# Mutations at the interface of a minibinder with Aim24

An arginine bordering a hydrophobic patch of β-strands distinguished the binding site on the target, Altered inheritance of mitochondria protein 24, mitochondrial (Aim24). Variants of a helical, 69-residue minibinder were ranked against this site. All structures and changes in binding were computed rather than measured.

Target sequence: MEMAGRLPKPDRTNLGAGDLGGLTLVPGLCKFGSDVTIPTDCTINGSSTDTWIFQVTGNLIMAANMRIALIGGAKASNIVWQVAGYVEVEAGAHMEGILLVKTAAHFRTGSSLNGRILAQTAVALQSSTVTQPTQPDLRRILAQTADILV

Starting binder: DDEEELKEVLELLVEKSNSPSEFMDKVISLVEIVLSKLKSSKDQKDFMDMFWDVIDYGLEVFIHEKFNN

Predicted complex (target, then binder):
């Protein structure tokens, strides 16, 4: 196995020039200096222990009725989208992962997310479904965290 | 001062996490607890403003730890 000792820098920069439609995304850190769009279906392929981190300087826009498909053993719990702009998931589209949005996240009618959303200014859900991945025991984690804060 | 304390807590959450999801779940749960203990909308807003300034730091620490072990 030759991946030991990997350096802490992005594995890819400006993949697809910000257009992820039709791509199969492999694990790693991918940075974008632009908007990112998903105008057609997109696939995330990897194992259950692989991590995807997408850092988007602009906005993240997913076209209506398009889907992100997870294949191999990829898990939404290991996918993070860090977006400096807004996120717009258009009608009927299906998004995967954890969204950290500096501004607003808008999920239009019939859209869905397998994951979680944290947005600084607003989260607007228009008859949308958000399904969280399986999580660890939050009470034990919160108790440890509270002791540290106090 | 409070910002530095939050950074230290985020560092501890990175240490206790084995995946991005674990880290973000702990972070979101921390935010929910803090907001539930704050009694005014002003205090809640002040905390969220500080959190958004600090979360980029927390993610950078997580990325560094994951790829530099």

In the starting model, binder helix 2 placed M24 against target I98 and L100 and paired D25 with that arginine, R116. Binder helix 3 placed W52 near target V101 and I63 against target L29 and I53. Each step was compared with the parent sequence, the best design up to that point. Below, residues belong to the binder unless assigned to the target.

## Helix 3 and the periphery

Step 1 introduced L12->A/N68->S, and this variant was probably as good a binder as the parent sequence, which was retained. Position 12, in helix 1, made no lasting target contact with either side chain. N68 had also been free of the target, and S68 only grazed target P8.

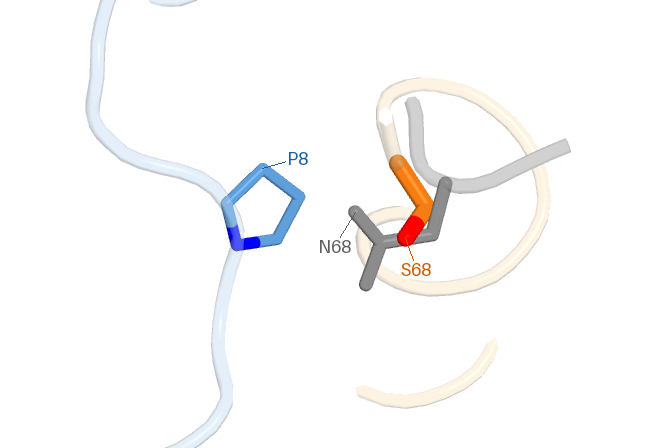
N68->S near target P8, with the old binder overlaid on the new pose, the old side chain gray, the new one orange and the target blue. Here and below, any dashes link polar atoms that lie close in one sampled model; only those that persist from model to model count as bonds in the text.

For D56->P in step 2, the predicted binding outlook was strongly positive, and the mutation was carried forward. D56 had formed a hydrogen bond with target Q82 and a salt bridge with target K102. Proline instead rested against Q82 and made a backbone hydrogen bond to target Q55. The binder shifted, bringing I28 onto target L118 and W52 onto target L100. Proline usually strains a helix, but here it may have favored a better seating of helix 3.

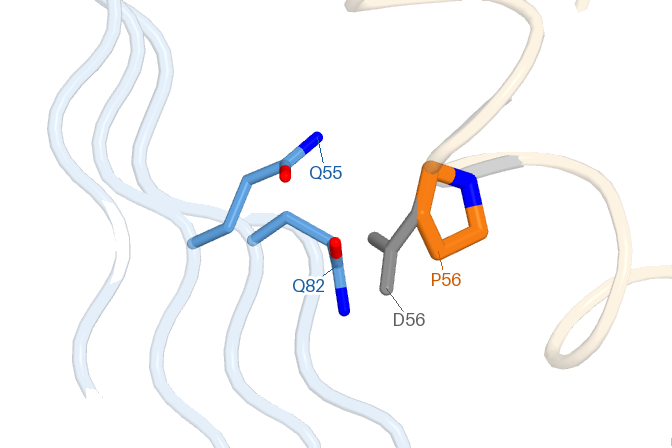
D56->P beside target Q55 and Q82, with the old binder overlaid on the new pose.

The E60->I mutant of step 3 was expected to bind far less avidly than the parent sequence and was set aside. Isoleucine kept a contact with target L29 and reached target P8, but the salt bridge to target K31 disappeared, as did a hydrogen bond from H64 to target D11. These polar interactions apparently outweighed any repulsion between E60 and D11.

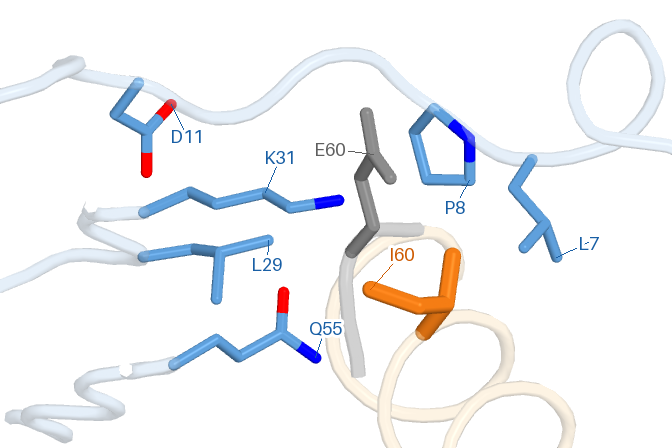
E60->I among target P8, D11, L29 and K31.

Step 4 made E32->A in helix 2, giving what was probably a weaker binder than the parent sequence. Alanine removed a negative charge close to target D137, which might have seemed useful, and only brushed target I141. The pose shifted, but the contacts did not explain the decline. E32 was kept.

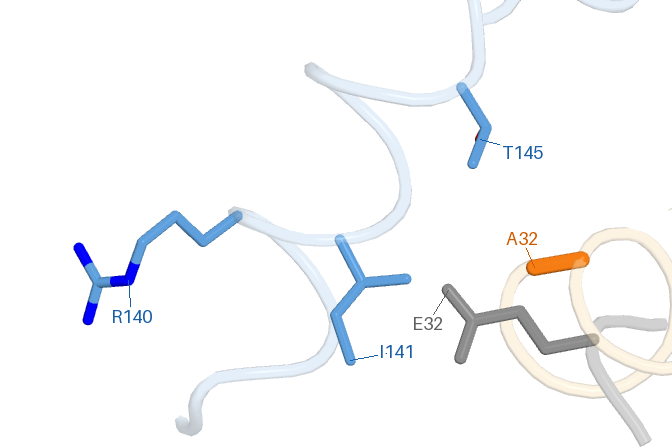
E32->A near target R140, I141 and T145.

For F67->V in step 5, the predicted effect on binding was neutral, leaving the parent sequence unchanged. Both side chains lay against target T51, suggesting that the end of helix 3 did not need an aromatic ring.

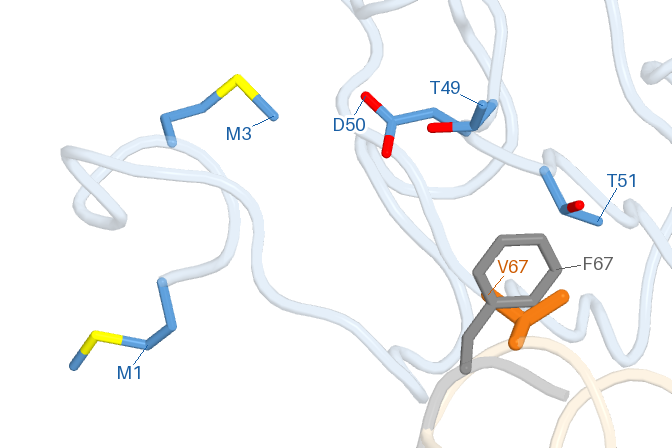
F67->V near target T49, D50 and T51.

## The central hydrophobic patch

The I28->P/E32->D mutant of step 6 was expected to bind far less avidly and was dropped. I28 had contacted target L118, and E32 had sat near target D137, but the variant could not be placed reliably on the target. Proline may have distorted helix 2, although aspartate also suits helices less well than glutamate, and their effects were not separated.

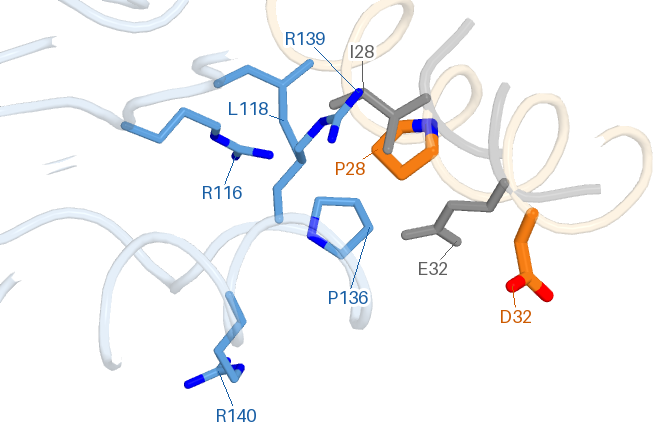
I28->P/E32->D with target R116, L118, P136, R139 and R140.

Step 7 combined M24->D/I28->W, a variant that was probably a much weaker binder than the parent sequence and was not kept. D24 gained a salt bridge to target R116 but lost methionine's contact with target L100, while W28 touched target L100 and L118. A carboxylate beside hydrophobic target I98 could have been costly, as could the bulk of tryptophan.

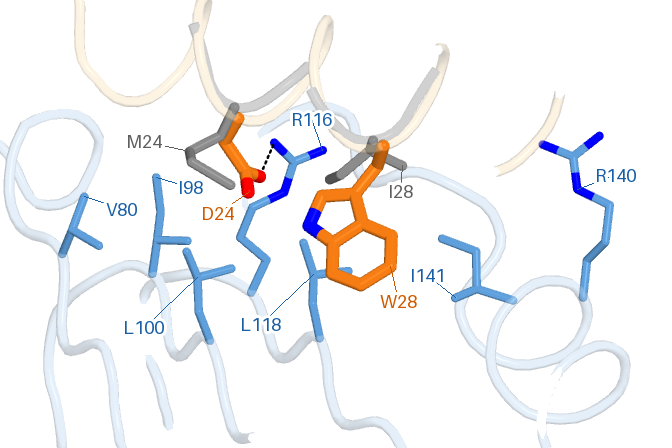
M24->D/I28->W against target I98, L100, R116 and L118.

For M24->W in step 8, the computed binding outlook was strongly negative, and methionine stayed. No dependable bound arrangement emerged. The flexible methionine had fitted against target I98 and L100, where a large, rigid indole probably lacked room.

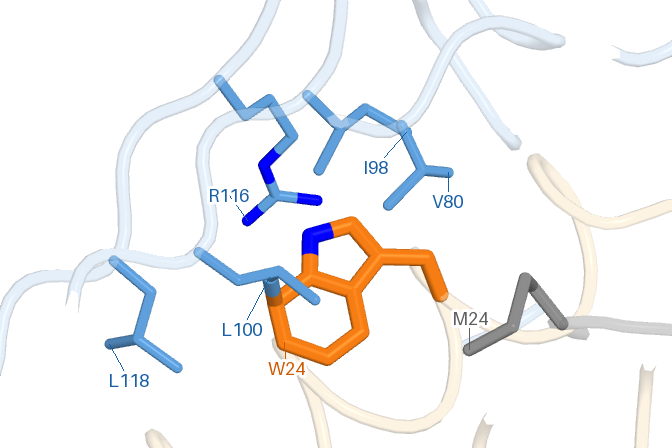
M24->W with target V80, I98 and L100.

The W52->F mutant of step 9 was expected to bind more avidly and became the parent sequence. Phenylalanine preserved the packing against target L100, V101, K102 and Q120 while giving up tryptophan's hydrogen bond to Q120. In the adjusted pose, D49 bonded to that glutamine and F51 reached target L118. The smaller ring may have let its neighbors in helix 3 settle closer.

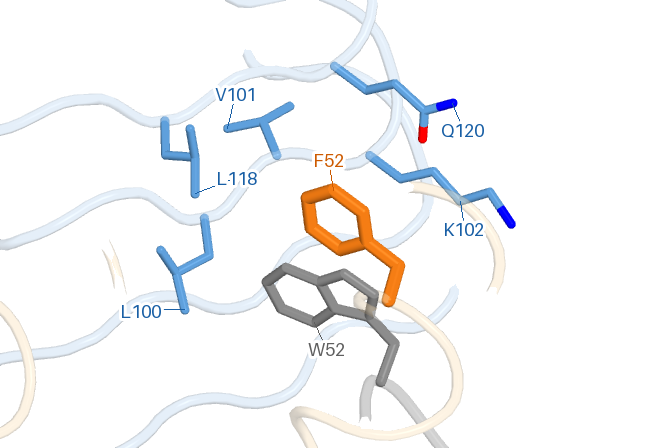
W52->F against target L100, V101, K102 and Q120.

Step 10 introduced I28->F, and this variant, probably a stronger binder than the parent sequence, replaced it. Isoleucine had by then rested only on target R116. Phenylalanine kept that contact and extended across target I98, L100, I117 and L118. A better hydrophobic fit on these strands was a plausible cause.

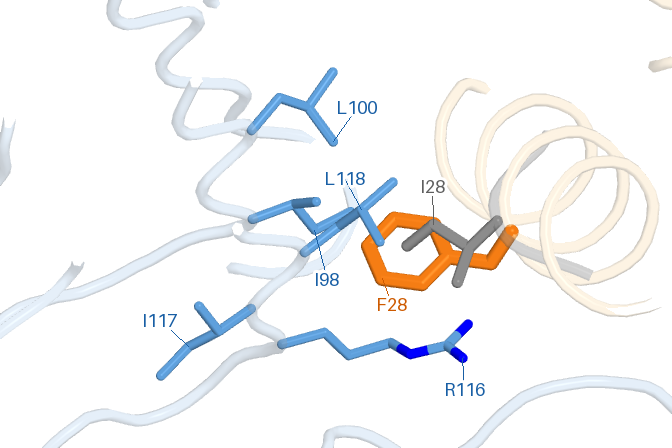
I28->F against target I98, L100, R116, I117 and L118.

For F52->V/L59->F in step 11, the predicted effect on binding was strongly negative, and neither mutation was adopted. F52 had covered the region around target V101, and L59 had fitted against target I53, V80 and Q82. The variant's placement was uncertain. Valine may have left a gap, phenylalanine may have crowded the strands, or both.

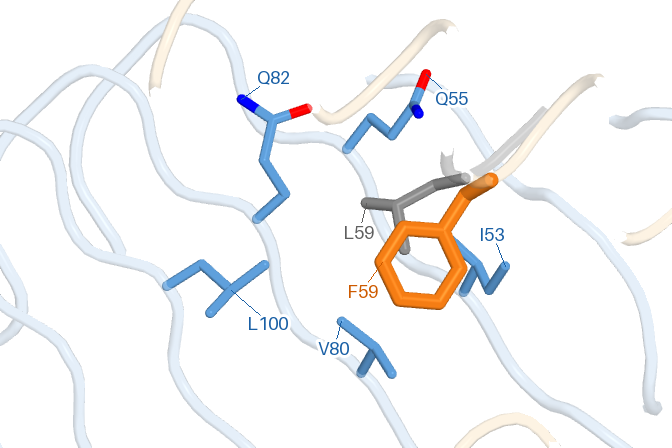
L59->F near target I53, V80 and Q82, with the variant overlaid on the earlier pose.

## Helices 2 and 3 across the strands and rim

The S21->A mutant of step 12 was expected to bind about as well as the parent sequence, so serine remained. Alanine preserved both the packing and the hydrogen bond with target S77. That bond joined the two backbones and did not require a hydroxyl.

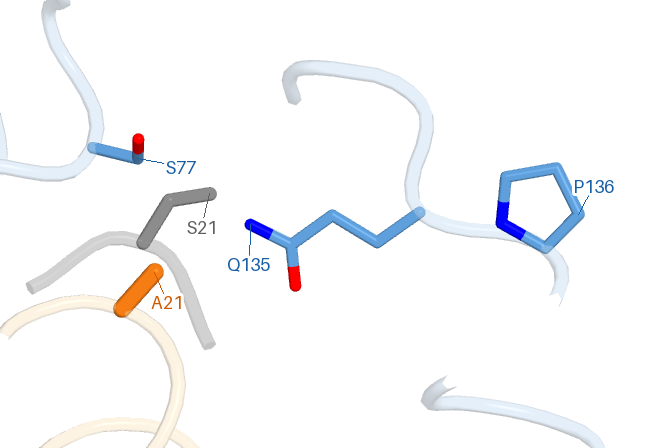
S21->A near target S77, Q135 and P136.

Step 13 combined F28->E/K37->Y, giving a probably weaker binder that was not retained. E28 formed a salt bridge with target R116 and touched target L138, but abandoned the hydrophobic strand residues that phenylalanine had covered. Y37 lost lysine's salt bridge to target D147 and found no stable partner. Either loss could have accounted for the result.

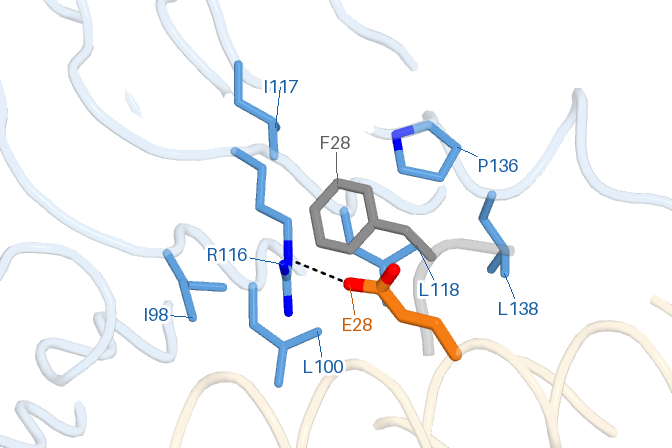
F28->E with target I98, L100, R116, L118 and L138.

For F67->T in step 14, the modelled binding outlook was neutral, and the parent sequence stood. Phenylalanine had only skimmed target T49 and T51, and threonine settled against T51. Like valine earlier, a small branched side chain seemed sufficient at this edge.

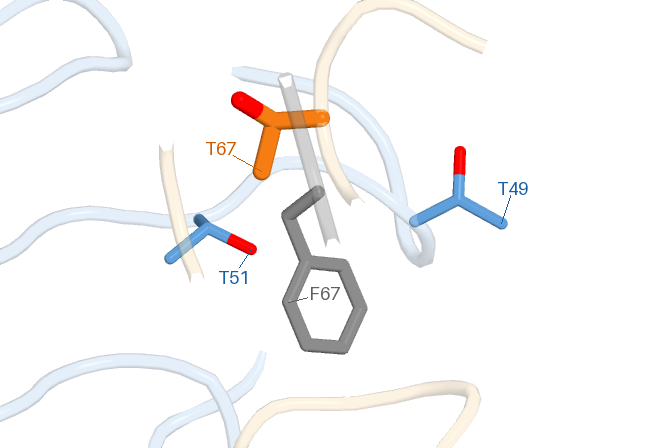
F67->T beside target T49 and T51.

The F47->W mutant of step 15 was expected to bind far less avidly and was discarded. F47 had made no persistent target contact, yet the variant yielded no trustworthy pose. Interface contacts offered no explanation, though the larger ring may have disturbed packing within the binder.

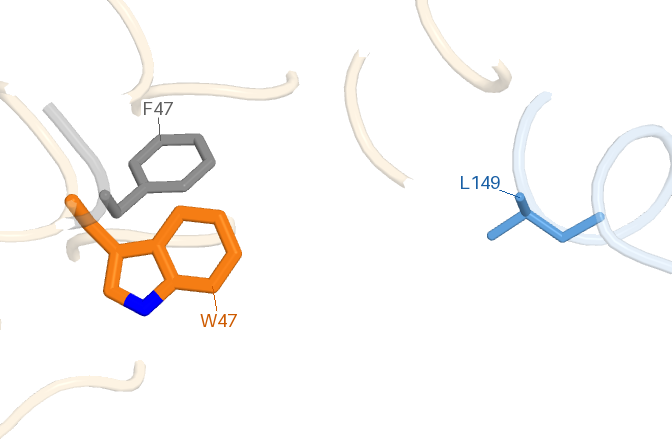
F47->W with target L149.

Step 16 introduced P20->L/F67->V, and the variant was probably a stronger binder than the parent sequence, so both mutations were carried forward. L20 kept proline's contacts with target T51 and N78 and added hydrophobic target I53 and V80. The backbone hydrogen bond from S21 now went to target N78, and V67 lay on target T51. Because F67->V alone had been neutral in an earlier background, the longer reach of leucine was the likelier cause.

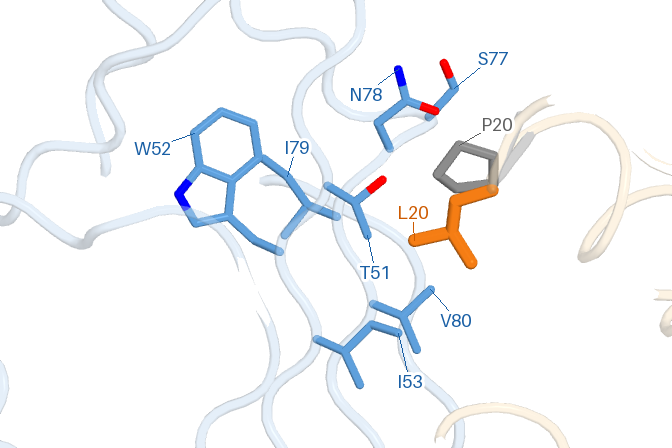
P20->L against target T51, I53, N78 and V80, with the old binder overlaid on the new pose.

For S21->K/L59->Q in step 17, the predicted binding outlook was negative, and the pair was rejected. K21 retained serine's contacts with target S77 and N78. Q59 stayed on target I53 but exchanged packing against target V80 and Q82 for hydrogen bonds to target Q55 and Q82. Those bonds may not have repaid the cost of burying an amide, although a penalty from lysine could not be excluded.

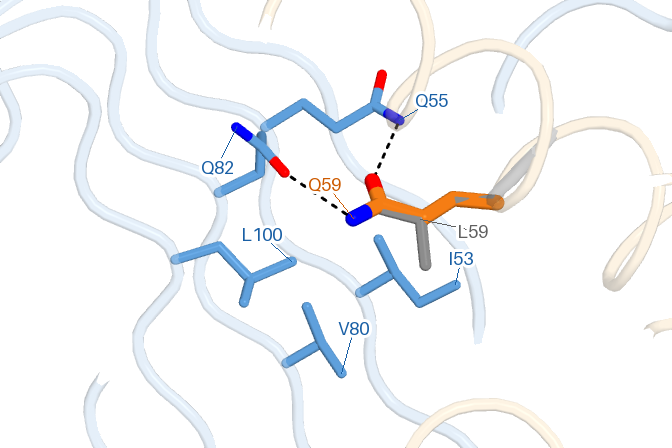
L59->Q among target I53, Q55, V80 and Q82, with the old binder overlaid on the new pose.

The F28->L mutant of step 18 was expected to bind much as the parent sequence did, and phenylalanine was kept. Leucine touched only target R116 and L118, while L6, V9 and K26 gained contacts with target L149, T145 and L138, respectively. These may have offset the smaller footprint, and an aromatic ring did not appear essential at position 28.

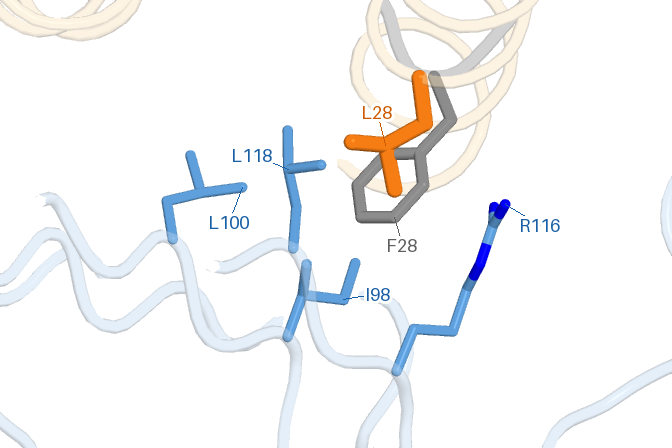
F28->L near target I98, L100, R116 and L118, with the old binder overlaid on the new pose.

## The interface as a whole

The best design came from step 16 and differed from the start by P20->L/I28->F/W52->F/D56->P/F67->V. It was predicted to bind far better than the starting binder, and its interface was modelled with confidence.

Final binder: DDEEELKEVLELLVEKSNSLSEFMDKVFSLVEIVLSKLKSSKDQKDFMDMFFDVIPYGLEVFIHEKVNN

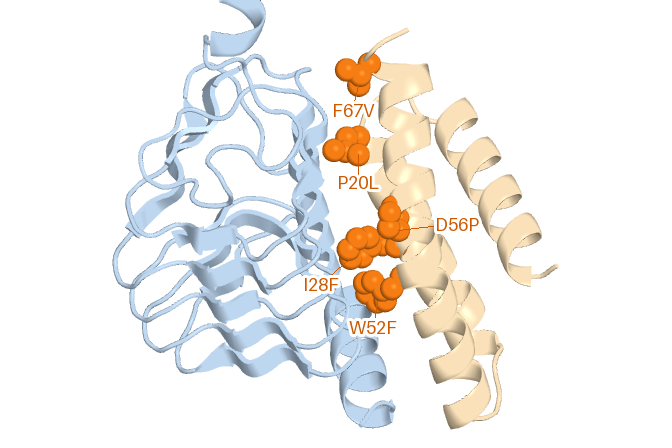
The final complex, with the target pale blue, the binder pale orange and side chains that differ from the start as orange spheres.

The predictions favored closely fitted hydrophobic side chains across the target's strands. On helix 2, these were leucine at 20 against target I53 and V80, flexible methionine at 24 against target I98 and L100, and phenylalanine or leucine at 28 beside target R116 and L118. On helix 3, they were phenylalanine at 52 against target L100 and V101, proline at 56 beside target Q82, and leucine at 59 against target I53 and V80. Around this core, acidic D25, D49 and E60 paired with target R116, K102 and K31, respectively, although only E60 was tested. Position 21 tolerated alanine, and position 67 accepted valine or threonine.

The predictions disfavored tryptophan at 24 or 47 and the removal of glutamate at 32 or 60. On the less certain evidence of paired mutations, they also argued against proline at 28, a small residue at 52 combined with a bulky one at 59, and charged or polar residues at 24, 28 or 59, even where these formed new salt bridges or hydrogen bonds.